Reading a nanobody interface on a peroxide stress regulator

The surface covered by this nanobody combined a helical face, where hydrophobic and charged side chains lay together, with a neighbouring loop. It belonged to a Fur family peroxide stress response regulator from Bacillota. All structures and binding effects were computed, not measured.

Target sequence: MSKQKDILCQLIQDHDGHPSAEELFLICKEKNIKISIATIYRNLNILVQEGKIAKISFSSEPDRYDSRTDSHVHAICDRCHEIEDLNIAGMDEYLKENTHLTIHSYELMIHHTCAKCRKKEALHIQTRL

Starting nanobody: QVQLVESGGGLVQAGGSLRLSCAASGSISSIDLIGWYRQAPGKQRELVATIFTTGSTYYADSVKGRFTISRDNAKNTVYLQMNSLKPEDTAVYYCRHLQLLRGLFFYYWGQGTQVTVSS

Backbone model:
């Protein structure tokens, strides 16, 4: 059981694009790793509950998974839904100084339209790297 | 490239049945998932069922035992048979094809078909 969870954690860490469960399944198939999509969903839920990965939820897209569980900032393209991590210098200090709260964690999602999507609007093919 | 056309939605009373169709054109590879998602107003789009090109299937817990996904390879068509429909099944249903080619993911979505289940 922990072997399959370890495989999924490693795949999420190695993947550039914050994968969905179905993307993880296809990666497993490409790598000849025998794990069912049902098992992937089950293990992802367990890993989120254990705090080993984080889930990123959307209104109109499948959930994505992140190997980082520390507070950080995501930017999502509203067209292709590609997610990137942002490093905003001084964010932790700014939040502590301006809220006077004992902060355990935060989540921040920035919405934008990426340069690739601005150039690709004539094509109705959604690609995520 | 893959193009998807959905059909079969409509209005049905609770306890009824509908069969959705998703006709696919273009190339389908051995590393692909074809499936159905649904989205009710104000809710997250959720996975309903998927079928891998080799025949493996998956169902969300909310539809397991009531819905059946199948495919007709001769027609390049995937079906969703929806039985024992409930008002909670009311949503726009989307066909989706997910390909993995050379390390890249390609998403193809249909336009959606409305399913409305009246009580």
């Amino acid at each position: 059981m922990s072997k399959q969870k370890d495989i999924l954690c490693q795949l999420i860490q190695d993947h550039d694009g914050h994968p969905s469960a179905e993307e993880l399944f296809l990666i497993c198939k490409e790598k000849n790793i025998k794990i069912s999509i049902a098992t992937i969903y089950r293990n992802l839920n367990i890993l989120v509950q254990e705090g080993k990965i984080a889930k990123i939820s959307f209104s109109s897209e499948p959930d994505r998974y992140d190997s980082r569980t520390d507070s950080h900032v995501h930017a999502i393209c509203d067209r292709c839904h590609e997610i990137e991590d942002l490093n905003i210098a001084g964010m932790d200090e700014y939040l502590k100084e301006n809220t006077h709260l004992t902060i355990h964690s935060y989540e921040l999602m920035i919405h934008h339209t990426c340069a690739k999507c601005r150039k690709k609007e004539a094509l109705h093919i959604q690609t995520r790297l | 490239q893959v193009q998807l056309v959905e059909s079969g939605g409509g209005l049905v009373q609770a306890g009824g049945s509908l069969r959705l169709s998703c006709a696919a054109s273009g190339s389908i590879s051995s590393i692909d998932l074809i499936g159905w998602y649904r989205q009710a107003p104000g809710k997250q789009r959720e996975l309903v069922a998927t079928i891998f090109t080799t025949g493996s299937t998956y169902y969300a817990d909310s539809v397991k035992g009531r819905f059946t996904i199948s495919r007709d390879n001769a027609k390049n068509t995937v079906y969703l048979q929806m039985n024992s429909l409930k008002p909670e099944d009311t949503a726009v249903y989307y066909c989706r094809h997910l390909q993995l080619l050379r390390g890249l993911f390609f998403y193809y979505w249909g336009q959606g078909t409305q399913v409305t289940v009246s009580s």

Residues are numbered sequentially along each chain, not by an antibody scheme. Initially, the nanobody's CDRs covered the target's helices from Glu22 to Tyr41, while its framework met the loop from Phe58 to Pro62. Each variant was compared with the template, the best nanobody up to that point.

L33Y+L104Y was strongly disfavored by the calculation, which found no reliable pose. In CDR1, Leu33 had packed against the target's Glu22, Phe25 and Leu26, whereas Leu104 in CDR3 had no stable partner. Tyrosine may have been too bulky at 33, but the substitutions were not separated.

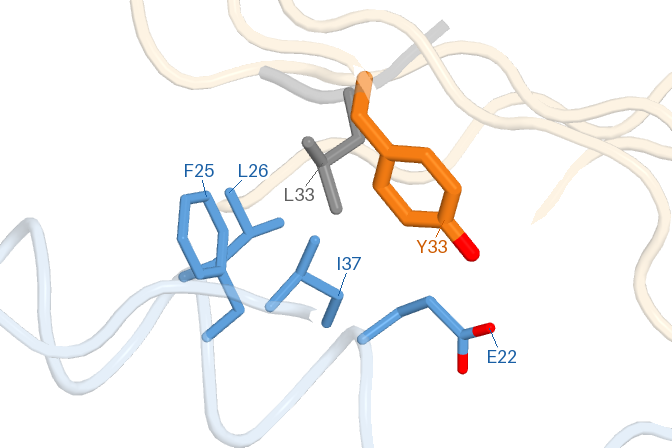
L33Y beside target Glu22, Phe25, Leu26 and Ile37, with the old side chain gray, the new one orange and target residues blue. The close-ups each come from a single predicted structure, whose polar contacts are dashed; the text follows the consensus of the predictions, so the two can differ.

L100V+Y107H scored far below the template and could not be placed with confidence. Both positions lay in CDR3: Leu100 had rested on the target's Leu26 and Glu30, and Tyr107 had hydrogen-bonded to its Glu23. Either shorter replacement might have fallen out of reach.

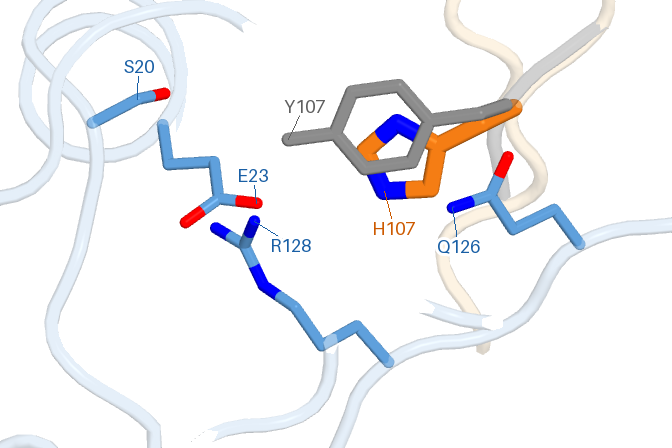
Y107H, laid onto the earlier pose, near target Ser20 and Glu23.

With T53R the modelled interface improved. Neither threonine nor arginine at this CDR2 position touched the target consistently, so the contacts did not explain the gain. This variant became the template.

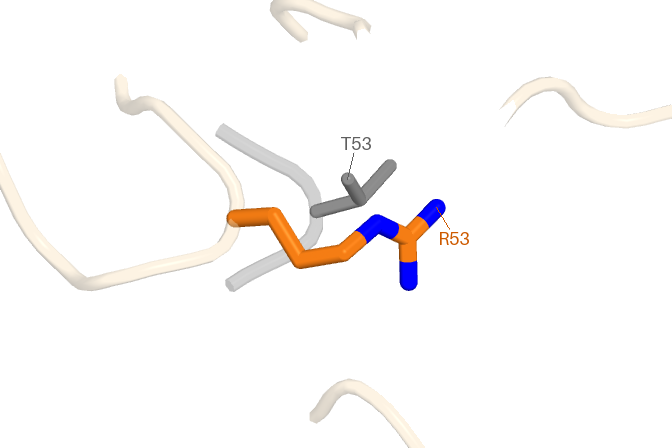
T53R, with no target residue close enough to draw.

L33N was predicted to be highly deleterious. Leucine had packed on the target's Glu22, Phe25, Leu26 and Ile37; asparagine retained only Glu22. The pose shifted, and the nanobody's Thr50 and Arg96 lost their hydrogen bond and salt bridge, respectively, to Glu22. A polar amide apparently made a poor partner for this hydrophobic patch.

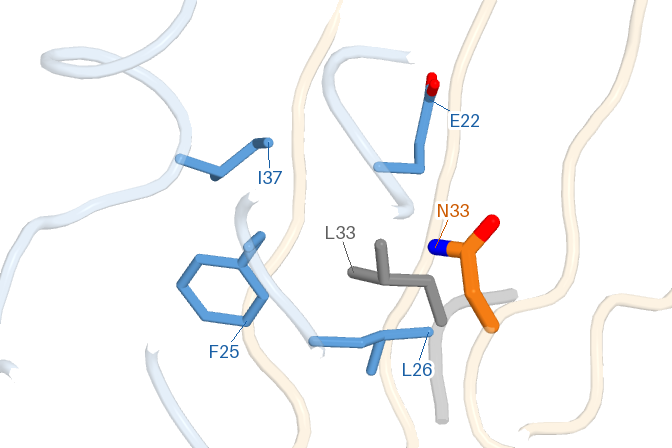
L33N with target Glu22, Phe25, Leu26 and Ile37.

For F105G the predicted effect was strongly negative, and no dependable pose emerged. The CDR3 phenylalanine had covered the target's Glu23, Leu26 and Ile27. Glycine removed that packing surface and probably also loosened the loop.

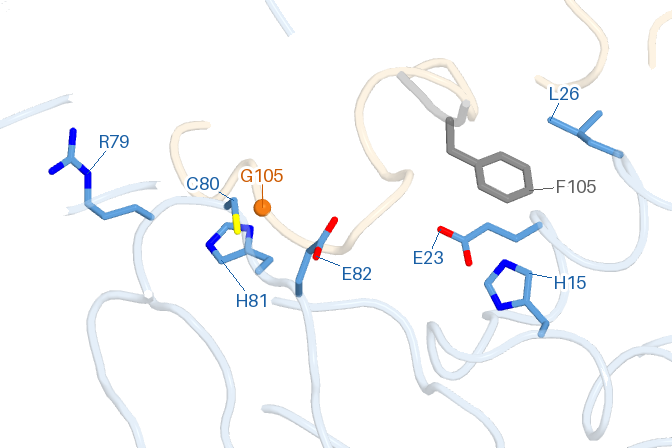
F105G, laid onto the earlier pose, near target Glu23 and Leu26.

G103R+Y107F also fell far below the template, leaving the binding mode uncertain. Gly103 in CDR3 had only grazed the target's Glu30. Arginine could have strained the loop, and phenylalanine lacked the hydroxyl with which Tyr107 could bond to target Glu23; neither explanation was isolated.

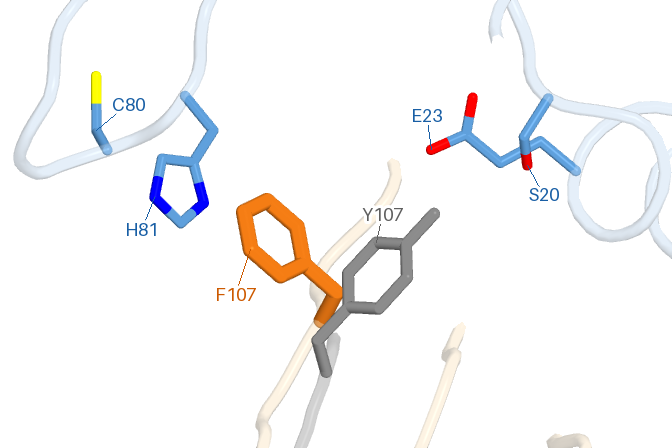
Y107F near target Ser20, Glu23, Cys80 and His81.

L100V alone was strongly disfavored, again without a trustworthy pose. Valine is hydrophobic but shorter than leucine and branched nearer the backbone, so it plausibly failed to reach the target's Leu26 and Glu30. This substitution could by itself account for the earlier result with Y107H.

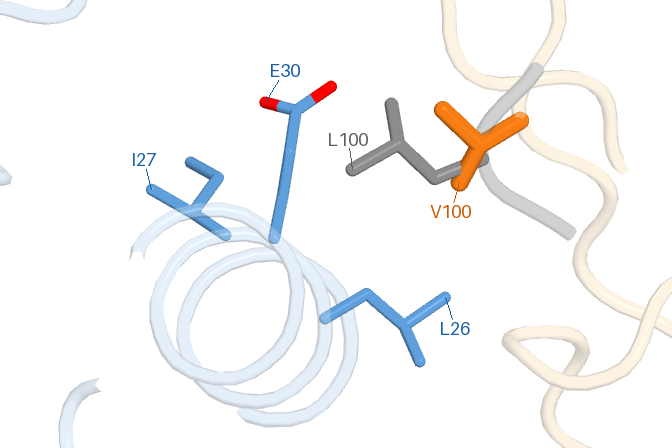
L100V, laid onto the earlier pose, with target Leu26, Ile27 and Glu30.

Under D32G+F52N the modelled interface deteriorated sharply, and no pose was convincing. Asp32 in CDR1 had merely brushed the target's Leu26, while Phe52 in CDR2 had packed on its Phe25, Leu26 and Lys29. Lost packing, added flexibility or both may have been responsible.

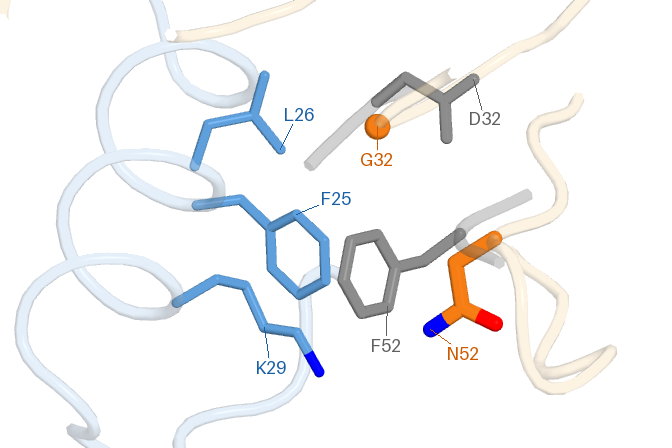
D32G and F52N near target Phe25, Leu26 and Lys29.

Y58R scored below the template. The CDR2 tyrosine had lain against the target's Ile37, Ala38 and Tyr41, but arginine kept only Tyr41. The nanobody shifted: its Asp32 gained a salt bridge to target Lys29, while its Tyr37 lost Glu22 and Pro62. A flexible, charged chain seemed to cover this site less well than a ring.

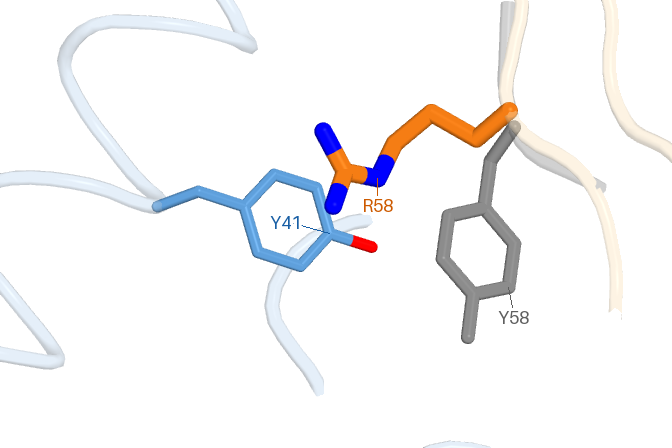
Y58R beside target Tyr41, with the old binder laid onto the new pose.

Y107D was predicted to be deleterious. Tyrosine had packed on and hydrogen-bonded to the target's Glu23, whereas aspartate found no lasting partner and the nanobody adopted a different pose. A short, negative side chain was probably ill suited to a glutamate neighbour.

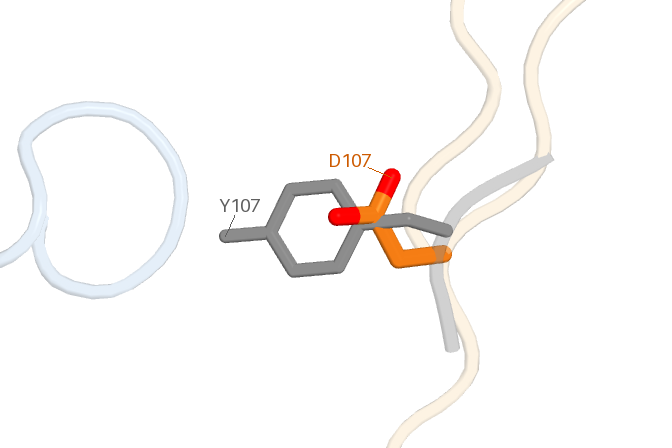
Y107D, with the old binder laid onto the new pose and no target residue near enough to draw.

S56D was favored by the calculation. Ser56 in CDR2 had skimmed the target's Phe25, Ser36 and Ile37, and aspartate made no persistent contact. The benefit may have been indirect, since framework Gln39 and Trp109 gained hydrogen bonds to target Ser60 and Glu61, respectively. Asp56 joined Arg53 in the template.

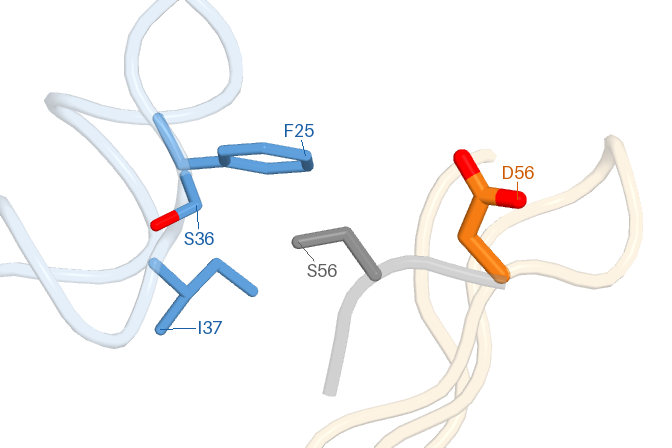
S56D near target Phe25, Ser36 and Ile37.

The predicted effect of Y107K was negative. In this template, Tyr107 had hydrogen-bonded to the target's His81 and Cys80 backbone. Lysine exchanged these bonds for a salt bridge with target Glu23, close to the like-charged Arg64, and the nanobody's Gln39 lost its bond to Ser60. The new ion pair apparently did not repay those costs.

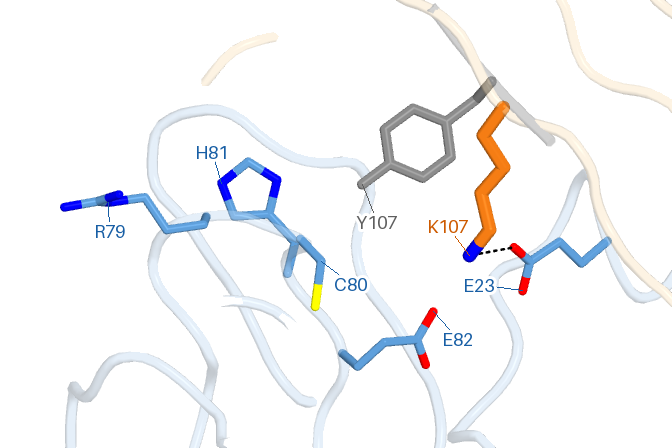
Y107K among target Glu23, Cys80, His81 and Glu82.

F52D+Y58W was predicted to be neutral, and the template stayed. Asp52 kept contact with the target's Phe25, gave up Leu26 and formed a salt bridge with Lys29, while Trp58 preserved the packing on target Ile37, Ala38 and Tyr41. Framework hydrogen bonds to the target loop were lost, and Tyr107 gained one to Glu23, so gains and losses may have cancelled.

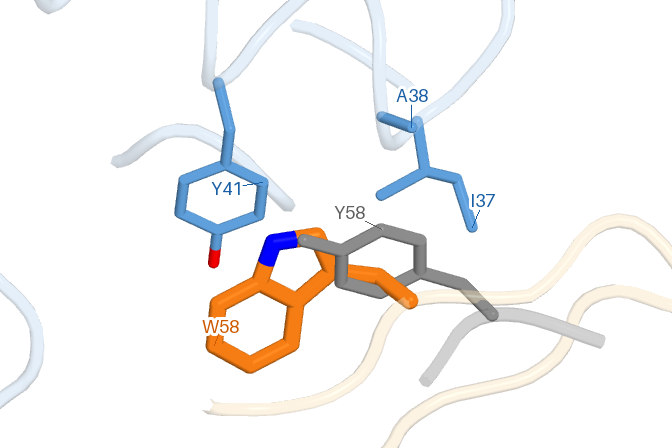
Y58W against target Ile37, Ala38 and Tyr41.

With Y58I the modelled interface deteriorated severely, and the pose became unreliable. Hydrophobicity alone thus seemed insufficient: isoleucine lacked the broad, flat face that tyrosine had presented to the target's Ile37, Ala38 and Tyr41.

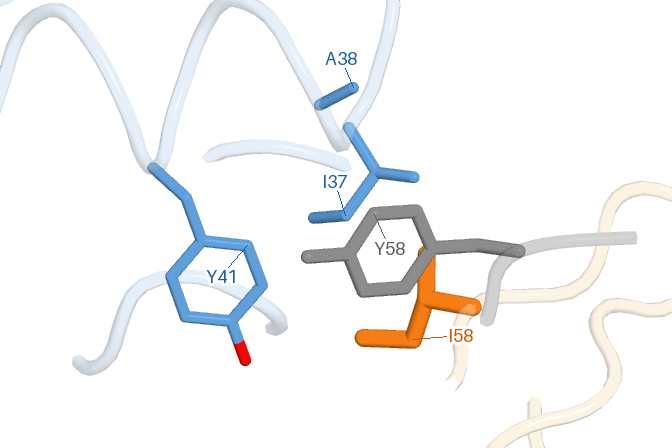
Y58I near target Ile37, Ala38 and Tyr41.

T50V+F52Y scored about level with the template and was not retained. Both CDR2 substitutions conserved shape and contacts. Valine packed on the target's Ile37 as threonine had, and tyrosine, like phenylalanine, covered its Phe25, Leu26 and Lys29.

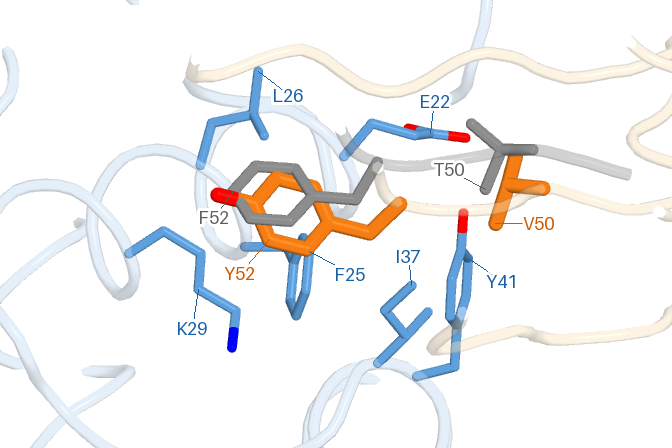
T50V and F52Y with target Phe25, Leu26, Lys29 and Ile37.

Y58W+L98G was predicted to be very deleterious and yielded no credible pose. Leu98 in CDR3 had packed on the target's Glu22, Glu23 and Leu26. Because Trp58 had been tolerated alongside Asp52, removal of the leucine was the likelier cause, although it was not tested alone.

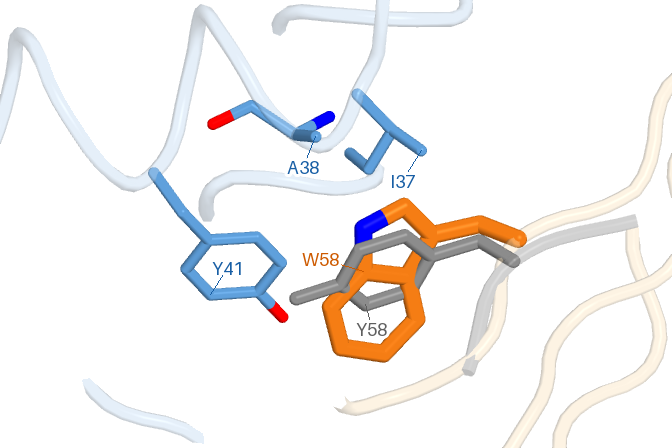
Y58W beside target Ile37, Ala38 and Tyr41.

The calculation heavily disfavored D32L+R96W and could not settle on a pose. Asp32 had been marginal to the target's Leu26. Arg96 in CDR3 had packed on target Pro62 and, in earlier templates, paired with Glu22. Tryptophan may have crowded that site, but Leu32 could also have contributed.

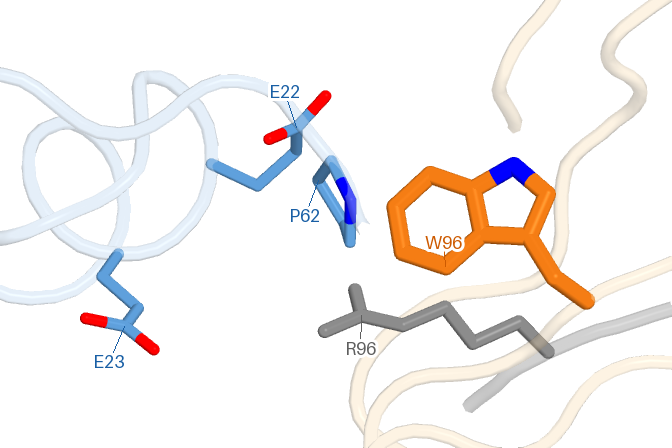
R96W near target Glu22, Glu23 and Pro62.

I34M+Y107R was predicted to be beneficial and became the template. Position 34 in CDR1 had no regular target contact before or after. Arg107 lost tyrosine's bond to target His81 but kept the one to the Cys80 backbone and formed salt bridges with Glu23 and Glu82, despite nearby Arg64. The nanobody's Asp56 also paired with target Lys29. Arginine's branched guanidinium could plausibly join partners that lysine had not, though Met34 may have shared the credit.

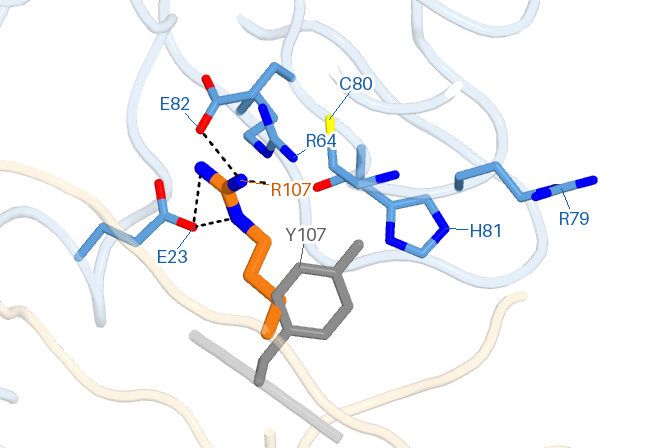
Y107R among target Glu23, Arg64, Cys80 and Glu82.

The best design overall carried I34M+T53R+S56D+Y107R. It scored far above the starting nanobody, with a moderately confident predicted interface.

Final nanobody: QVQLVESGGGLVQAGGSLRLSCAASGSISSIDLMGWYRQAPGKQRELVATIFRTGDTYYADSVKGRFTISRDNAKNTVYLQMNSLKPEDTAVYYCRHLQLLRGLFFRYWGQGTQVTVSS

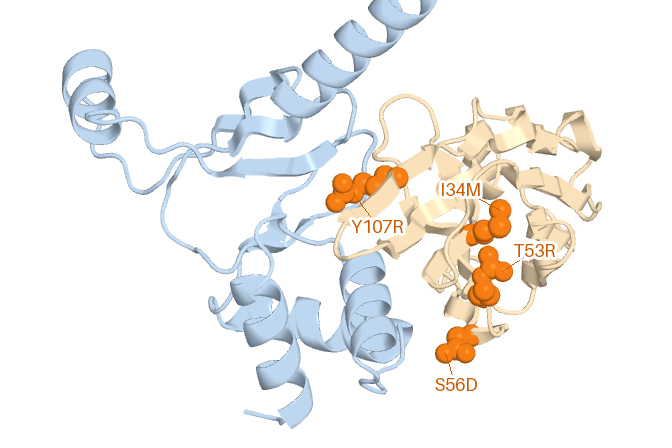
The final complex, with the target pale blue, the nanobody pale orange and the side chains that differ from the start as orange spheres.

Overall, the predictions favored nonpolar cover for the target helix around Phe25, Leu26 and Ile27: leucine at nanobody positions 33 and 100, phenylalanine at 105 and probably leucine at 98. Position 58 suited an aromatic ring against target Ile37, Ala38 and Tyr41. Position 52 appeared more tolerant, accepting tyrosine or aspartate in paired substitutions.

Around that core, the calculation preferred aspartate at nanobody position 56 near target Lys29, arginine at 107 (tested with Met34) between target Glu23 and Glu82, and, for unclear reasons, arginine at 53. The best model also held the target loop through framework Gln39, Gln44, Arg45 and Trp109. The predictions argued against shortening the core leucines or making them polar, introducing glycine at packing positions, removing the ring at 58, and placing aspartate or lysine at 107.